# Side-chain chemistry of a minibinder against holo-[acyl-carrier-protein] synthase

The site considered here on bacterial holo-[acyl-carrier-protein] synthase sets aromatic and aliphatic side chains among arginines. A binder must therefore cover a greasy, largely helical surface while leaving the neighbouring charges paired or solvated.

Target sequence: MVMGIGTDLTEIGRVERSIARFGERFLERVFTAGEQAYCLRKKGSGESFAARFAAKEAGAKALGTGISRGVSWKEFEVRREPGQRPTLHLSGRAAELAKAMGVVRISLSLTHSRELAMAVVIMEQ

Starting minibinder, 67 residues: DHEKEEKELLKKPYLTTKEVADFFDFIRFKDIIDEKGKEREANVMESKAGNIFYVYEEDGGYKVLRA

The predicted pose of the binder on its target:
């Protein structure tokens, strides 16, 4: 049973500009150390950051909270092993809410164009 | 006292990048209509005093509007 679904479109340029202007302050607010390490190794790192930004927004929408009410950006972590599709992992308050909803499986899909990154998150019992 | 520091920052016509980074935390992106009816690409940000603002670039600095 689908307990929640969330989608987000993120402008790659806005994420890139925030990184360029605010640097570490923005990165540390929004992204885990693992996400930063992964994205900075990638050619065109801005797309990778924007996709993860969209994934966090989509995850928060699937919970029904948005990034609010004790749910923060870093409580949604995108992980990617070599040769595998990306996955979404919850921690803290976000994980507590997902458990309370009966969520046992989280599915993530990412895509992008030249200007936009998109994420879809589905949470199932 | 963060309330006093916020009041002093808000007296300025524009803030620097450092002033914004040091006193405000990012919440989300938002397109807004400013006081003059112009569209702006803003960041929604929370000050250290806990108040919410729209923050956008103007004239080489940042304009801060109470959300």
């Amino acid at each position: 049973m689908v307990m929640g679904i969330g989608t987000d479109l993120t402008e790659i340029g806005r994420v890139e500009r925030s990184i360029a202007r605010f640097g570490e302050r923005f990165l540390e607010r929004v992204f885990t150390a693992g996400e930063q390490a992964y994205c900075l190794r990638k050619k065109g790192s801005g797309e990778s950051f924007a996709a993860r930004f969209a994934a966090k927004e989509a995850g928060a929408k699937a919970l029904g909270t948005g990034i609010s009410r004790g749910v923060s950006w870093k409580e949604f972590e995108v992980r990617r092993e070599p040769g595998q599709r990306p996955t979404l992992h919850l921690s803290g308050r976000a994980a507590e809410l997902a458990k309370a909803m009966g969520v046992v499986r989280i599915s993530l899909s990412l895509t992008h164009s030249r200007e936009l990154a998109m994420a879809v998150v589905i949470m199932e019992q | 006292d963060h309330e006093k520091e916020e009041k002093e920052l808000l007296k300025k016509p524009y803030l620097t990048t450092k002033e914004v980074a040091d006193f405000f935390d990012f919440i989300r992106f938002k397109d807004i209509i400013d006081e003059k009816g112009k569209e702006r690409e803003a960041n929604v940000m929370e000050s250290k005093a806990g108040n919410i603002f729209y923050v956008y670039e103007e004239d080489g600095g940042y304009k801060v509007l109470r959300a």

All structures and outcomes were computed, and none was checked by experiment. Each round introduced binder mutations into the reference, meaning the highest-ranking design up to that point.

## The binder's strands and the adjoining helix

Round 1 introduced F29W+E41D. In the first strand, F29 lay against target R14, V15, S18, F26 and F53; in the second, E41 touched target R14 and paired with R17, close to the like-charged E11. The variant ranked level with the reference and was not kept. W29 retained target R14, V15 and F53, whereas D41 only grazed R14. Position 29 apparently had room for a larger ring.

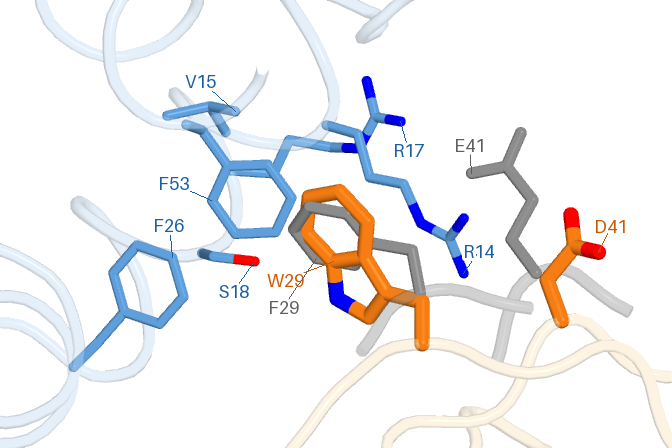
F29W+E41D beside target R14, V15, R17, S18, F26 and F53, with old side chains gray, new ones orange and target residues blue. Each close-up shows one of several predicted models, with close polar atoms joined by dashes; the text follows the consensus of the predictions, so the two can differ.

In round 2, D22K+M45F altered a helix residue that brushed target R25 and a strand residue with no lasting contact. Predicted affinity was essentially unchanged, and the reference stood. K22 remained marginal, while F45 reached target F22, so an added aromatic contact did not ensure a gain.

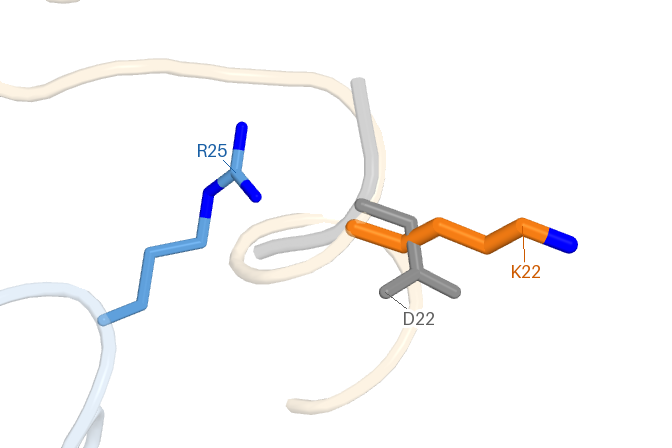
D22K beside target R25.

Round 3 tested F26R+N43H. Binder F26 nestled among target F26, V30, F53 and W73, with a backbone hydrogen bond to R29, and binder N43 skimmed target S18 and F22. This design ranked far lower and could not be placed reliably on the target. Forcing a charge into a hydrophobic pocket was the likely cause, although neither mutation was tested alone.

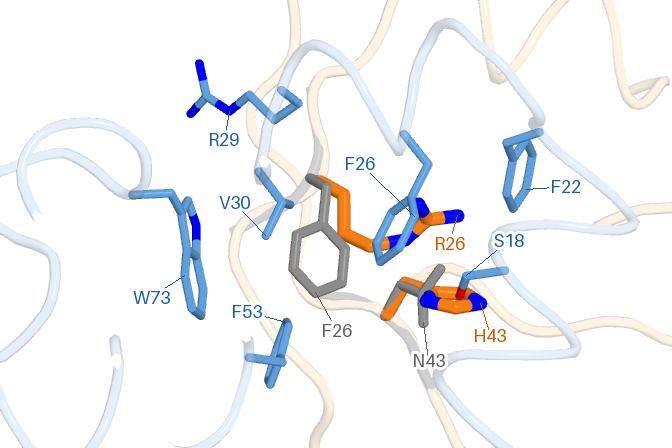
F26R+N43H laid onto the earlier design's pose, with target S18, F22, F26, V30, F53 and W73.

D22S+F24D, in round 4, replaced the aspartate at the fringe of target R25 and a phenylalanine without a steady partner. Predicted affinity was lower. S22 made no stable contact and D24 scarcely reached R25. Elsewhere, binder T17 and Y62 left target F22, while binder Y62 gained target R21 and binder N43 gained target S18. F24 may have supported the binder's own fold, so that its loss shifted these residues.

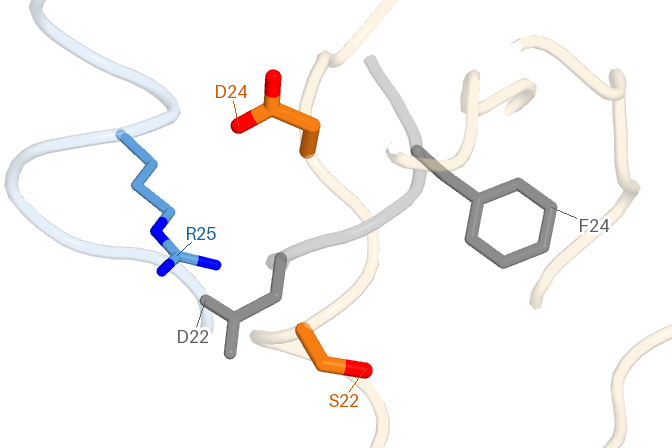
D22S+F24D near target R25.

Round 5 made the single mutation A21S, at a helix residue whose backbone hydrogen-bonded to target R25. The ranking hardly moved, and alanine was retained. Serine preserved the bond, as expected of an interaction made by the main chain.

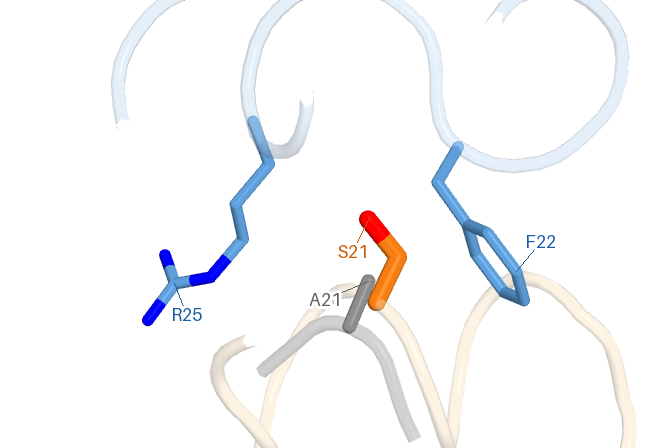
A21S with target F22 and R25.

Round 6 changed the same alanine in A21Y+D31W, also replacing an aspartate that formed a salt bridge with target R14 near E11. Predicted affinity was far lower, and no dependable binding mode emerged. Crowding by either large ring, or loss of the salt bridge, could have been responsible.

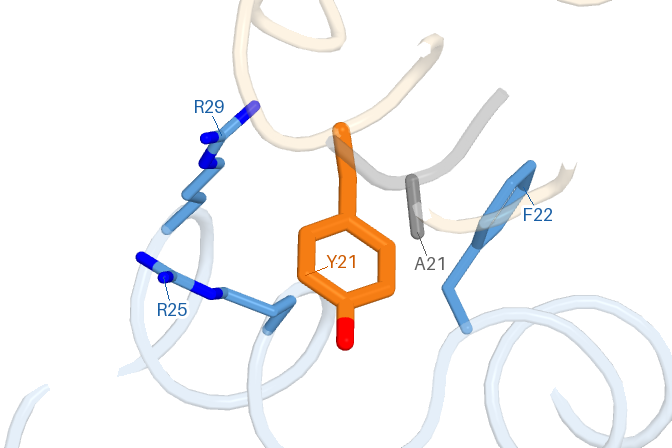
A21Y with target F22, R25 and R29.

## The surface around target R14 and R21

In round 7, F29L+E57A exchanged the ring lying against target V15, F26 and F53, along with a third-strand glutamate that rested on target R21 and paired with its charge. The variant ranked far below the reference, its position on the target left uncertain. Leucine may have filled the space poorly, but the missing salt bridge could also have contributed.

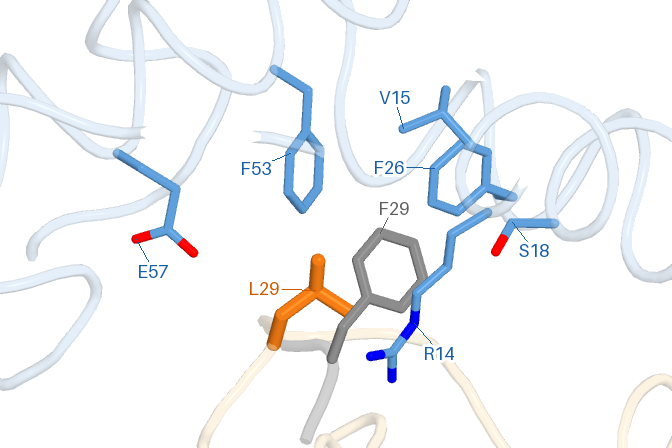
F29L among target R14, V15, S18, F26 and F53.

Round 8 changed that ring alone, through F29S. Predicted affinity was again far lower, with no well-defined complex. Here the loss could be assigned to position 29, probably because a small polar side chain cannot cover the nonpolar surface of target V15, F26 and F53.

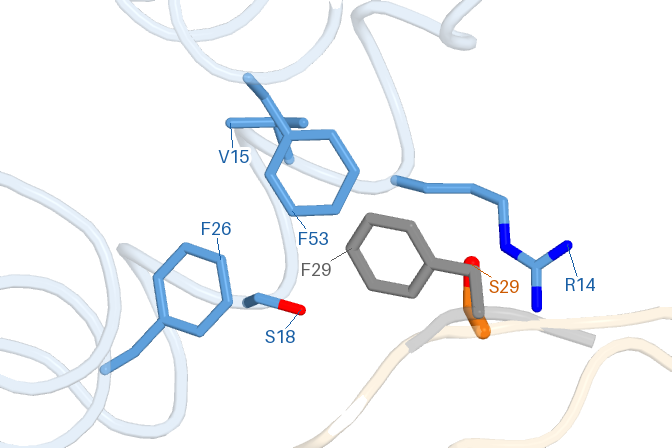
F29S laid onto the earlier design's pose, with target R14, V15, S18, F26 and F53.

Round 9 applied E41Q to the glutamate that touched target R14 and lay between the opposite charges of R17 and E11. The design ranked higher and became the reference. Q41 stayed against R14 and hydrogen-bonded to both E11 and R17. A neutral amide can donate to a carboxylate and accept from an arginine, so relief of repulsion plausibly outweighed the surrendered salt bridge.

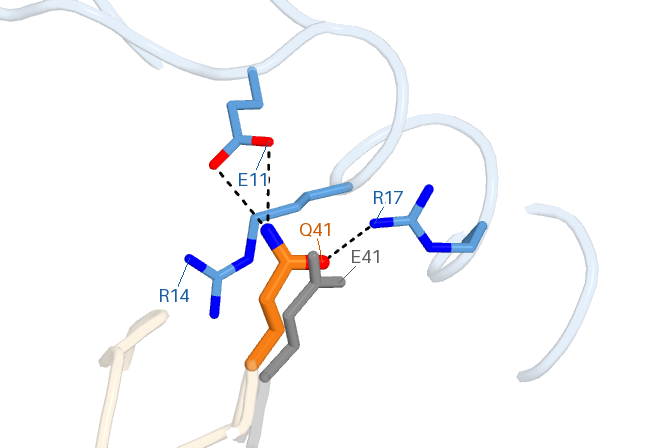
E41Q with target E11, R14 and R17.

T17S+Y62F followed in round 10, at helix and fourth-strand positions that both leaned on target F22. Predicted affinity was higher, and both mutations were carried forward. S17 and F62 each kept that contact, and F62 also lay along target R21. A ring without its hydroxyl may have settled more easily against the arginine's aliphatic stem, though the gain could not be divided between the mutations.

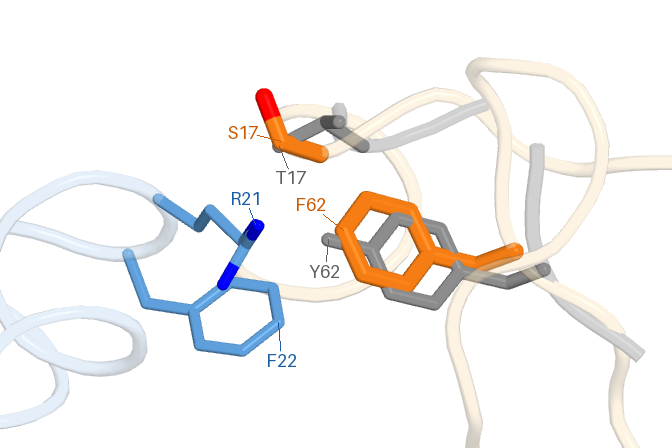
T17S+Y62F beside target R21 and F22.

Round 11 combined F29T+Q41W, replacing the ring on target R14, V15, F26 and F53 and the amide linking target E11 and R17. The result ranked far lower and had no trustworthy placement. Threonine probably shared the shortcomings of serine at position 29, which left the effect of W41 unknown.

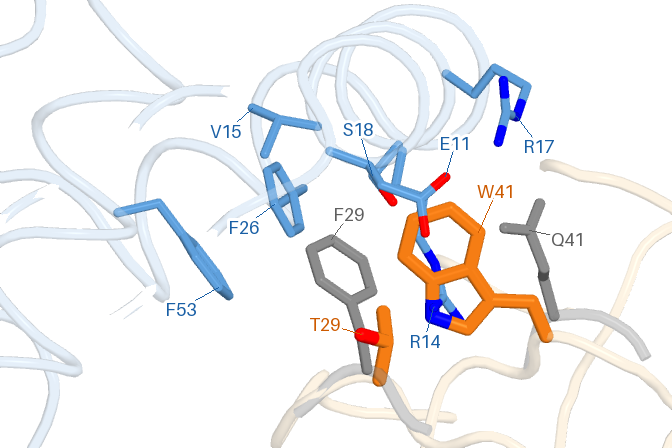
F29T+Q41W laid onto the earlier design's pose, with target E11, R14, V15, R17, F26 and F53.

In round 12, D22E+Q41D lengthened the acid bordering target R25 and exchanged the amide bonded to target E11 and R17. Predicted affinity came out lower. E22 stayed peripheral, and D41 formed salt bridges with target R14 and R17, but the bond to E11 disappeared, as did the backbone bond from binder A42 to R14. The pair's behaviour was consistent with this mixed-charge patch preferring an amide to either acid.

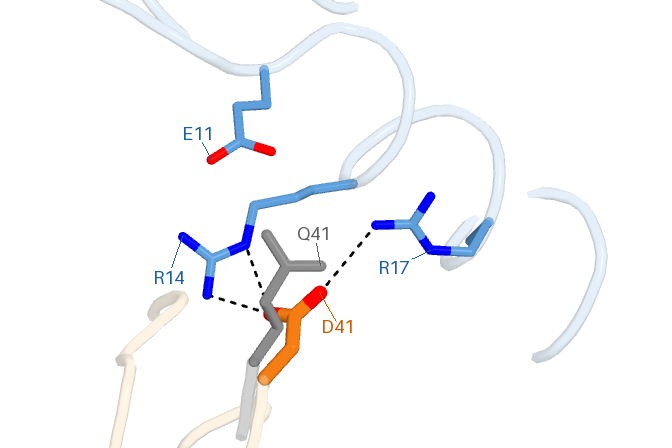
Q41D with target E11, R14 and R17.

## Target S18, F22 and the aromatic pocket

Round 13 examined N43Y, at a second-strand residue that by then hydrogen-bonded to target S18. The variant ranked about equal to the reference and was set aside. Y43 kept the bond and added packing against target S18 and F22, evidently without appreciable net benefit.

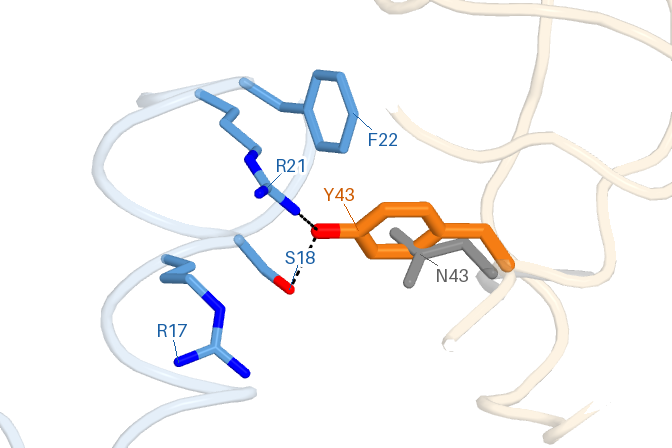
N43Y among target R17, S18, R21 and F22.

Round 14 introduced F26Y+F62D, altering the ring enclosed by target F26, V30, F53 and W73 and the ring covering target R21 and F22. Predicted affinity was far lower. Y26 kept the pocket contacts and also pressed against target R29, while D62 traded its packing for a salt bridge with R21. Burial of a hydroxyl, loss of cover on target F22, or both might account for the drop.

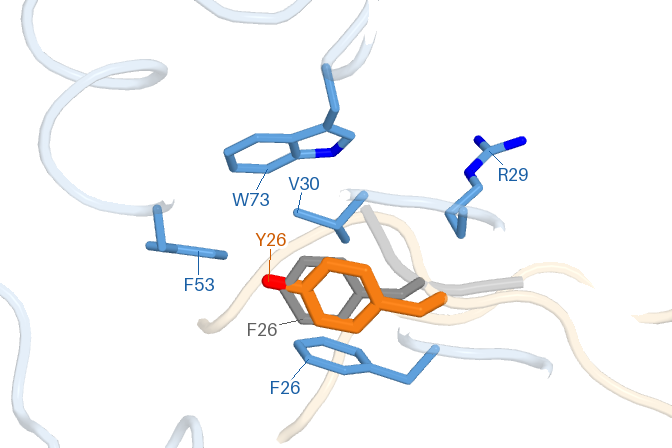
F26Y with target F26, R29, V30, F53 and W73.

In round 15, N43Y+E46R changed the asparagine bonded to target S18 together with a glutamate that had no persistent target contact. This design ranked higher and replaced the reference. Y43 behaved as in round 13, and R46 likewise found no steady partner. Comparison of the two rounds pointed to E46R, at least in the presence of Y43, but the contacts did not explain why.

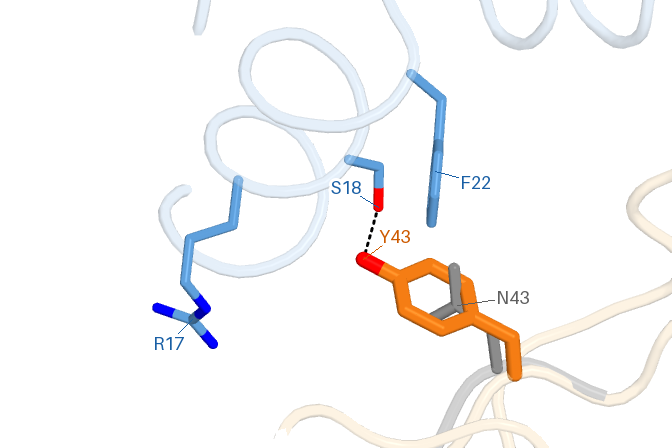
N43Y with target R17, S18 and F22.

Round 16 tested F26Q+Y43L, replacing the phenylalanine in the aromatic pocket and the tyrosine on target S18 and F22. The variant ranked far lower. Q26 hydrogen-bonded to target S18 and still touched target F26, but no longer reached V30, F53 or W73; L43 retained only target F22. Binder D22 and D25 gained salt bridges to target R25 and R29, respectively, while binder K30 and Q41 lost their bonds to target R14 and E11. The new charge pairs seemingly could not offset these losses and a poorly filled pocket.

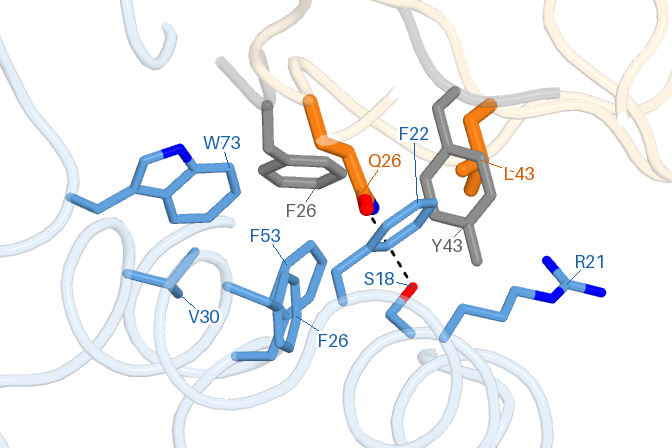
F26Q+Y43L with target S18, F22, F26, V30, F53 and W73.

## The interface as a whole

The best design came from round 15 and carried T17S+E41Q+N43Y+E46R+Y62F. It ranked far higher than the starting design, and its interface was predicted with confidence.

Final sequence: DHEKEEKELLKKPYLTSKEVADFFDFIRFKDIIDEKGKERQAYVMRSKAGNIFYVYEEDGGFKVLRA

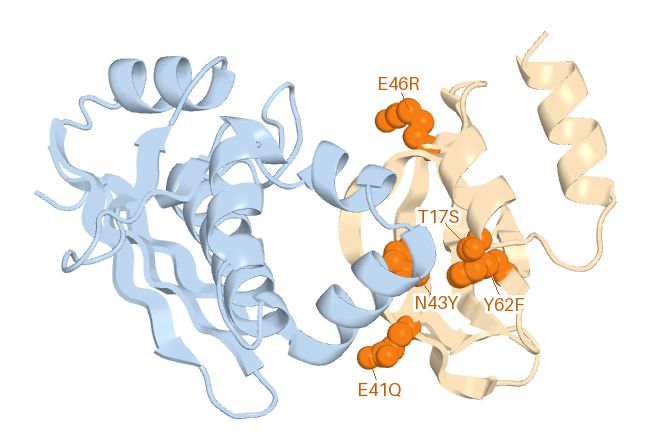
The final complex, with the target pale blue, the binder pale orange and side chains that differ from the start as orange spheres.

The predictions favored two aromatic anchors on the binder's first strand: phenylalanine at position 26, against target F26, V30, F53 and W73, and a large ring at position 29, against target R14, V15 and F53. Every variant with a polar or charged group at 26, or without a ring at 29, ranked far lower, although only F29S was tested alone. Backbone hydrogen bonds to target R14, R25, R29 and W73 framed these anchors.

Around them, the predictions favored a neutral amide at binder position 41, between target E11 and R17, and phenylalanine at 62 together with serine at 17, over target F22. Tyrosine at 43 accompanied a gain only with arginine at 46. Binder D31 and E57 kept their salt bridges to target R14 and R21, and the double mutants that removed either ranked far lower. For higher predicted affinity, the changes to avoid were small or polar anchors, an acid beside target E11, and new salt bridges made at the expense of hydrophobic packing.